The target is a mobile element protein from Citrobacter freundii.

Target sequence: MISLPDSTEIYIGVEPIHMNKSFDGLAALVSDVIEQNPLSGKLFVFRNRRKDKLKIFYWDRNGFVIWYKRLDKGRFKFPKSDALSYSITQEDLKLLLDGINLDKLKRFPELYYQAAL

Starting binder: DIVAILRTKKNRAVAISRAIGRNFGKSELGKKIVLAIKRYIIKLLDLIDEEEAKEAARKKKNQ

The two are predicted to dock like this:
Amino acid sequence: MISLPDSTEIYIGVEPIHMNKSFDGLAALVSDVIEQNPLSGKLFVFRNRRKDKLKIFYWDRNGFVIWYKRLDKGRFKFPKSDALSYSITQEDLKLLLDGINLDKLKRFPELYYQAAL
Amino acid sequence: DIVAILRTKKNRAVAISRAIGRNFGKSELGKKIVLAIKRYIIKLLDLIDEEEAKEAARKKKNQ
Repeated sequence: MISLPDSTEIYIGVEPIHMNKSFDGLAALVSDVIEQNPLSGKLFVFRNRRKDKLKIFYWDRNGFVIWYKRLDKGRFKFPKSDALSYSITQEDLKLLLDGINLDKLKRFPELYYQAAL
Repeated sequence: DIVAILRTKKNRAVAISRAIGRNFGKSELGKKIVLAIKRYIIKLLDLIDEEEAKEAARKKKNQ
């Protein structure tokens, strides 16, 4: 993924999508379901039903970009939510892209997950 | 025209979802109804993508 501003907002789309969804289909998903502006420069993260494929969809200056990853083993583990979307940090995104379960990391009391402690 | 019908259904579902969100969005029942409608919107968007892909493939075959 090409570098992004530190202030870039990231949203998880909770419901699975078909990975053959078009650019226009993803833009409509962002506007009609997430209720966010697809042209905002925010990152919108989706996964498939099997949870082994993930797309990041965003507007970059003059066009839409899709960043697409398939895990060789394991699944993308989104933090649980009753909502259809929620925000995460860029640090959490990096962990999520490595297949790490953020909910499990946050459940170990007194074992801080911060680097350099 | 299948795509036009699907787009009409999608636009109606979006309008209904937003109206319920404005009027009943704080209640648990209102939240559940909005969630169900948004899942339906996702299915309609998938069907629209599929139908448009079929049309594009037919145009290339007929060239």

All structures and outcomes here are computed predictions, not measurements.

In the starting design, our first reference, binder Lys38 touches target Val33, Glu35 and Leu84, while binder Asp46 forms a salt bridge with target Lys21. Does p.Lys38Asn/p.Asp46Leu cost us anything in binding? Yes, predicted binding falls sharply. The binder cannot be placed reliably, so contacts offer no explanation. The reference changes only when a design beats it.

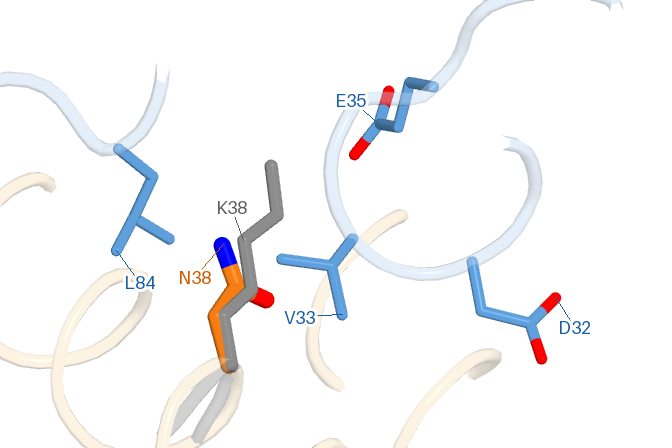
p.Lys38Asn, overlaid on the reference pose near target Val33, Glu35 and Leu84, with the old side chain gray, the new orange and target residues blue. These views use one predicted model apiece and draw its polar contacts as dashes; some don't hold up in repeat predictions, and the text doesn't count them.

Binder Arg39 pairs with target Glu15, Ile42 rests against target Glu15, Leu29 and Val33, and Asp49 bonds to target Lys21 and Ser22. How would p.Arg39Ser/p.Ile42Val/p.Asp49Glu change engagement? It weakens modelled engagement. Glu49 keeps its partners, but Ser39 loses the salt bridge and Val42 no longer reaches Leu29, so the shortened side chains may be responsible.

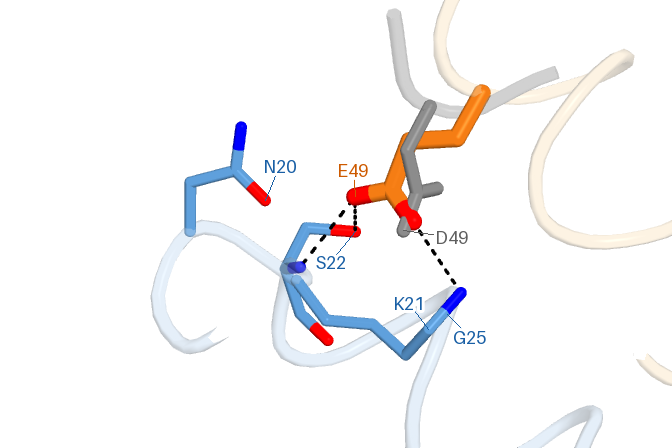
p.Asp49Glu beside target Lys21 and Ser22.

Binder Lys10 pairs with target Asp32, and Lys38 with target Glu35. Is p.Lys10Arg/p.Lys38Met likely to improve, impair or maintain binding? It is predicted to impair it severely. No dependable pose emerges, and neither substitution can be singled out.

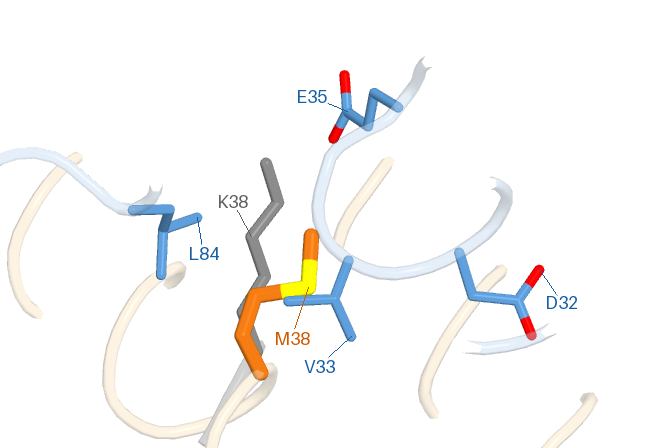
p.Lys38Met near target Val33, Glu35 and Leu84.

Binder Ile42 and Leu45 together cover target Ala28, Leu29 and Val33. Does p.Ile42His/p.Leu45Trp cost us binding? Yes, the predicted loss is large. Both positions keep their partners, and Trp45 adds a hydrogen bond to target Asp32, but binder Asp49 loses one to target Ser22. Polar histidine and bulky tryptophan may fit this hydrophobic patch poorly.

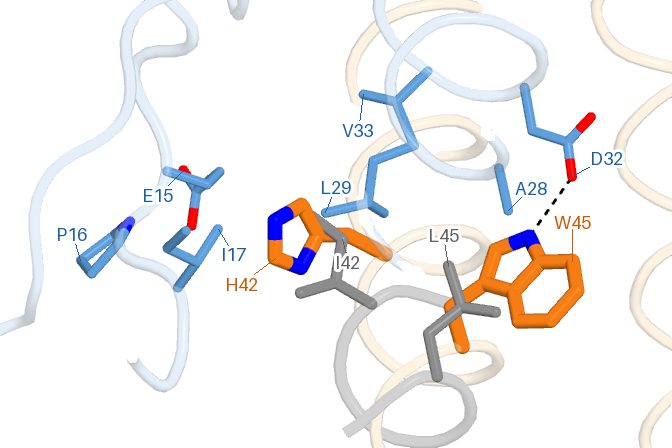
p.Ile42His/p.Leu45Trp with target Ala28, Leu29, Asp32 and Val33.

Binder Val3 and Val34 make no lasting target contact, whereas Asp49 holds target Lys21 and Ser22. How would p.Val3Ile/p.Val34Thr/p.Asp49Glu change engagement? Computed engagement is about the same, and the reference stays. Ile3 and Thr34 remain off the interface, and Glu49 repeats the aspartate's bonds, suggesting that either acid serves.

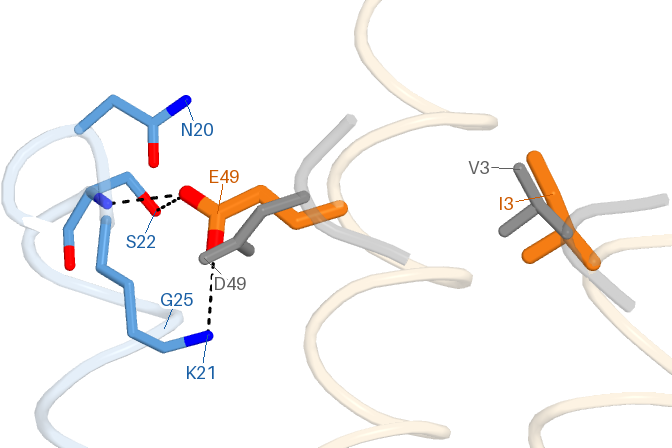
p.Asp49Glu and p.Val3Ile, shown with target Lys21 and Ser22.

Binder Leu35 lies against target Leu84, and Asp49 against target Lys21 and Ser22. Should we expect p.Leu35Arg/p.Asp49Glu to improve, impair or maintain binding? Predicted binding improves, and this becomes the reference. Arg35 still touches Leu84 and adds a hydrogen bond to the backbone of target Asp82, while Glu49 keeps its bonds and settles against Ser22. Arginine's long stem and polar tip may suit this loop, although it is not tested alone.

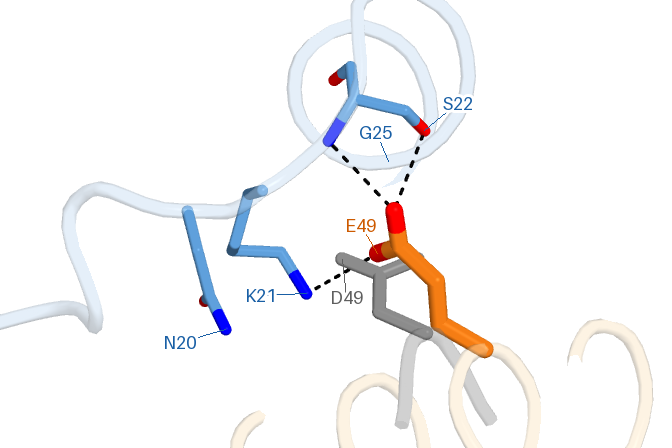
p.Asp49Glu among target Asn20, Lys21, Ser22 and Gly25.

Binder Lys31 has no regular partner, while Asp46 pairs with target Lys21. Does p.Lys31Ala/p.Asp46Trp carry a cost? Yes, modelled binding drops. Trp46 leans on target His18, which probably does not repay the lost salt bridge.

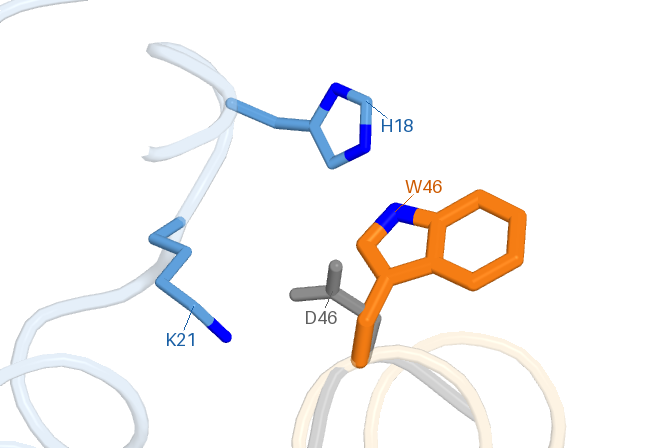
p.Asp46Trp beside target His18 and Lys21.

Binder Glu28 sits near the like-charged target Asp82, and Ile42 touches target Glu15, Leu29 and Val33. What would p.Glu28His/p.Ile42Phe do to engagement? It weakens in the prediction. His28 removes the repulsion, but Phe42 trades Val33 for target Ile17, and binder Arg39 lies less snugly against Glu15. The ring may be the wrong shape here.

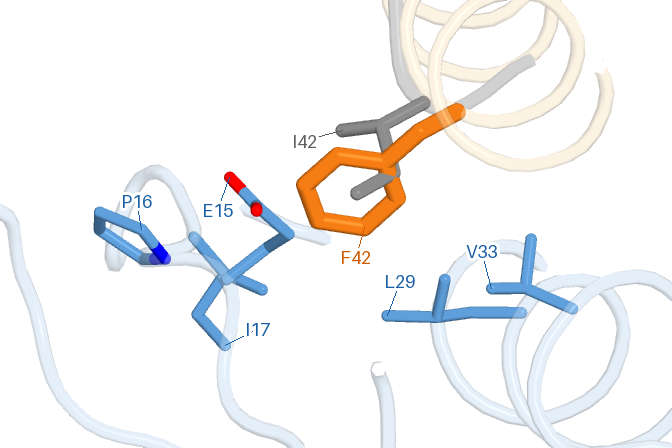
p.Ile42Phe with target Glu15, Ile17, Leu29 and Val33.

Binder Lys38 contacts target Val33, Glu35 and Leu84, while Tyr40 and Lys43 have no consistent partners. Would p.Lys38Ala/p.Tyr40Leu/p.Lys43Ala improve, impair or maintain binding? It improves computed binding, and all three substitutions join the reference. Ala38 keeps only Leu84, but binder Lys31 now pairs with target Asp82 and binder Val34 reaches Leu84. Binder Arg35 releases Asp82, and Ile42 leaves Val33. The helix may be settling differently, with no single substitution clearly responsible.

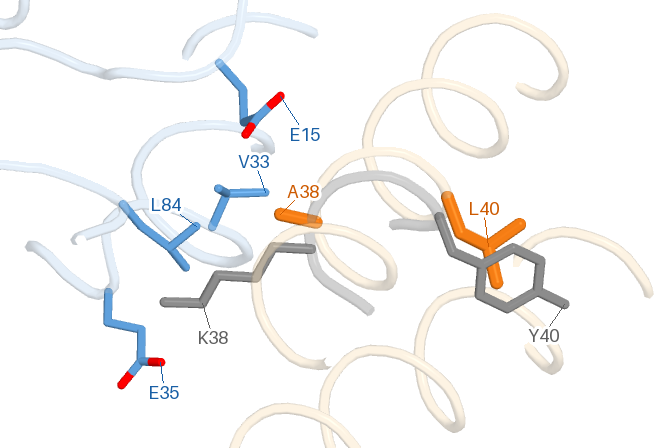
p.Lys38Ala and p.Tyr40Leu, shown with target Val33, Glu35 and Leu84.

Binder Arg39 pairs with target Glu15, and Glu49 hydrogen-bonds to target Ser22. Do we give up any binding with p.Arg39His/p.Glu49Asn? Yes, predicted binding declines. His39 offers Glu15 a hydrogen bond in place of a salt bridge, and Asn49 only grazes target Asn20. Charge probably matters at one or both positions.

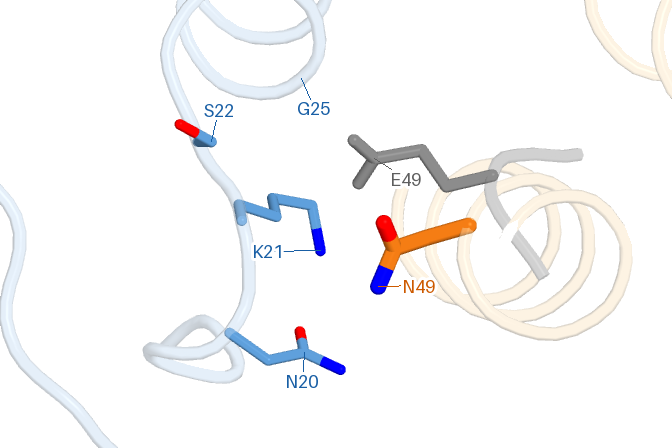
p.Glu49Asn near target Asn20, Lys21 and Ser22.

Binder Lys31 and Asp46 form salt bridges with target Asp82 and Lys21, respectively. How would p.Lys31Thr/p.Asp46Glu change engagement? It weakens computed engagement. Thr31 still touches Asp82 and Glu46 turns to target His18, but both bridges vanish, a plausible cause. Keeping a charge does not guarantee keeping its partner.

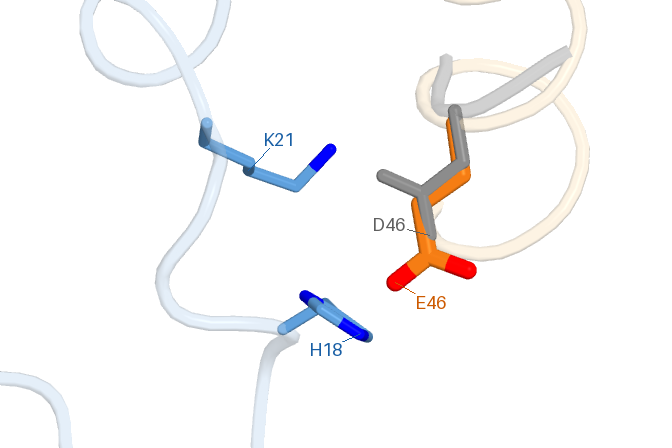
p.Asp46Glu beside target His18 and Lys21.

Binder Arg35 now pairs with target Glu15, bonds to the backbone of target Ser81 and, like binder Ala38, touches target Leu84. What should we estimate for p.Arg35Glu/p.Ala38Ser? Predicted binding is greatly impaired. Ser38 retains Leu84, but the binder's new glutamate sits close to Glu15, probably turning attraction into repulsion.

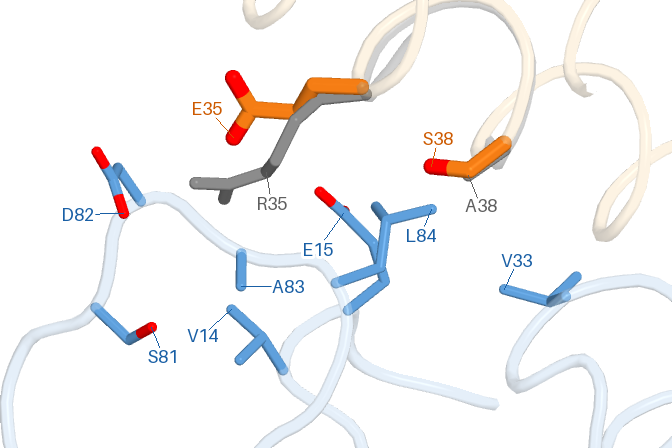
p.Arg35Glu/p.Ala38Ser with target Glu15, Ser81 and Leu84.

Binder Lys31 and Arg35 pair with target Asp82 and Glu15. Does p.Lys31Tyr/p.Arg35Tyr cost us anything? Yes, modelled binding falls steeply. With no trustworthy pose, we can only suspect that these acids need positive partners.

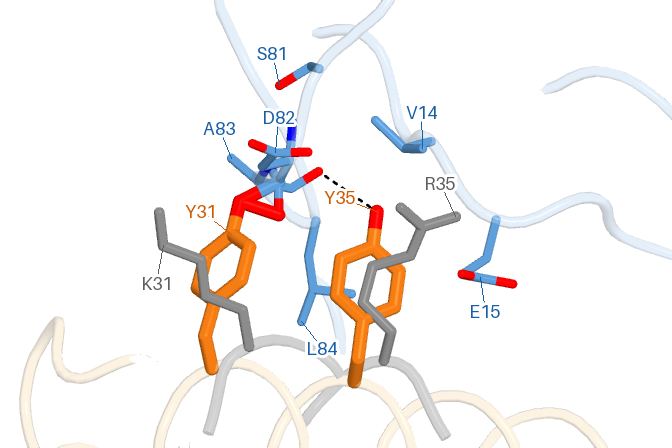
p.Lys31Tyr/p.Arg35Tyr near target Glu15, Asp82 and Leu84.

Binder Val14 rests on target Asp32, and Leu45 on target Ala28 and Leu29. How would p.Val14Ile/p.Leu45Met affect engagement? It is predicted to weaken. Both keep their partners and Met45 also reaches Asp32, but binder Lys10 loses its packing there, and Lys31 separates from target Asp82. Larger side chains may nudge the binder out of position.

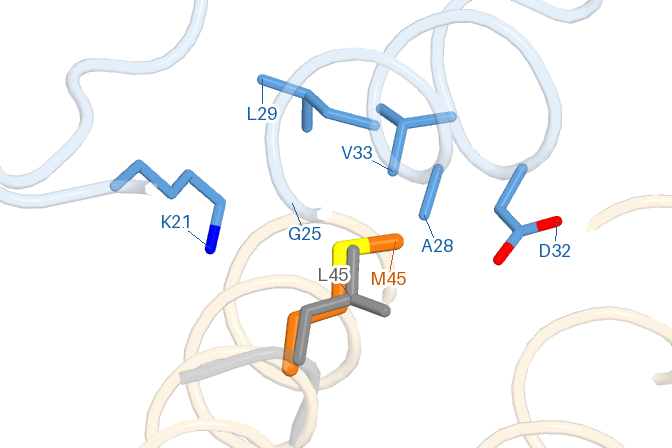
p.Leu45Met with target Ala28, Leu29 and Asp32.

Would p.Lys31His/p.Arg35Tyr, again replacing the partners of target Asp82 and Glu15, improve, impair or maintain binding? It heavily impairs predicted binding, and the pose is unresolved. Both designs containing Tyr35 fare badly, but both also remove Lys31, so the cause remains ambiguous.

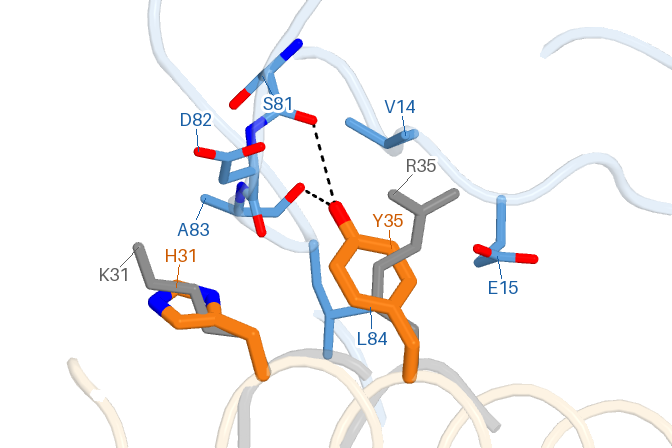
p.Lys31His/p.Arg35Tyr near target Glu15, Asp82 and Leu84.

Binder Arg18 bonds to target Glu35 and the backbone of target Ser31, while binder Lys31 pairs with target Asp82. Is there a price for p.Arg18His/p.Lys31Tyr? Yes, a large one in computed binding. Removing positive charges from both helices may explain it, though the pose is too uncertain to tell.

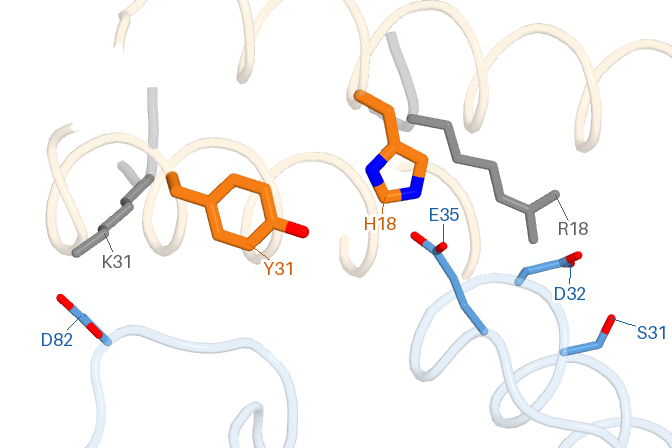
p.Arg18His/p.Lys31Tyr, overlaid on the reference pose with target Ser31, Glu35 and Asp82.

Binder Val34 touches target Leu84, and Leu45 touches target Ala28 and Leu29. How would p.Val34Arg/p.Leu45Ser change engagement? It strengthens modelled engagement, and both substitutions are kept. Arg34 forms a salt bridge with target Glu35, and Ser45 hydrogen-bonds to target Lys21. Together, these polar bonds seem to outweigh the lost hydrophobic packing.

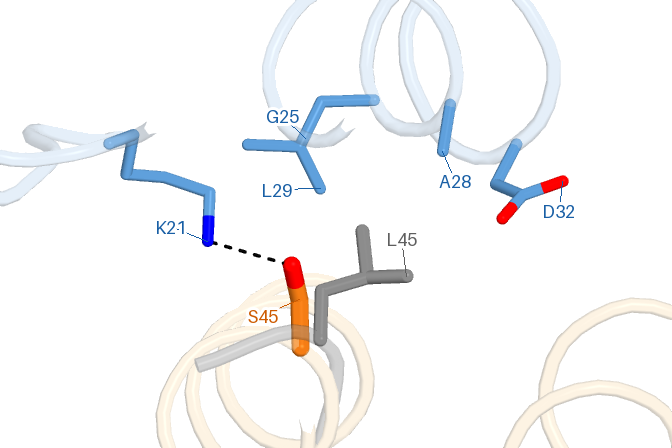
p.Leu45Ser with target Lys21, Ala28 and Leu29.

This last design is the best overall, with predicted binding far better than at the start. It carries p.Val34Arg/p.Leu35Arg/p.Lys38Ala/p.Tyr40Leu/p.Lys43Ala/p.Leu45Ser/p.Asp49Glu.

Final binder: DIVAILRTKKNRAVAISRAIGRNFGKSELGKKIRRAIARLIIALSDLIEEEEAKEAARKKKNQ

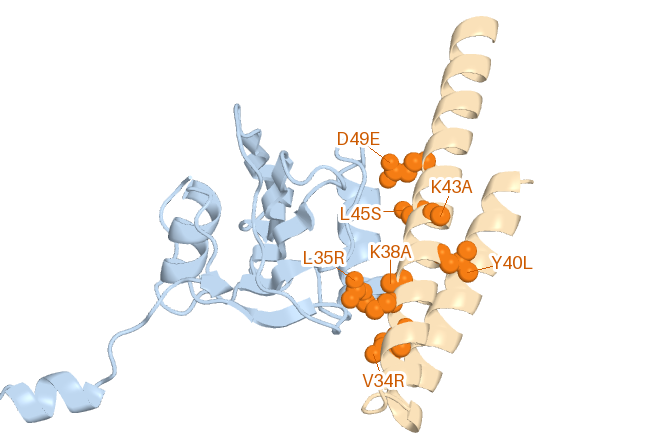
The final complex, with the target pale blue, the binder pale orange and side chains that differ from the start as orange spheres.

The predictions favor a small hydrophobic center surrounded by complementary charges. At the center, binder Ile41 meets target Val33, and Ile42 meets target Glu15, Ile17 and Leu29. Positive binder side chains face the target's acids: Lys10 pairs with Asp32, which binder Val14 also touches, Arg18 and Arg34 pair with Glu35, and Arg35 and Arg39 with Glu15. The target's Lys21–Ser22 loop suits aspartate at binder position 46 and either acid at 49. Small Ala38 and Ser45 fit the best design, though each arrives with other substitutions.

The predictions disfavor designs with rings at binder position 42, longer or bulkier residues at 45, glutamate or tyrosine at 35, or replacements for Arg18, Lys31, Arg39 or Asp46. Because every design combines substitutions, these are tendencies rather than isolated effects.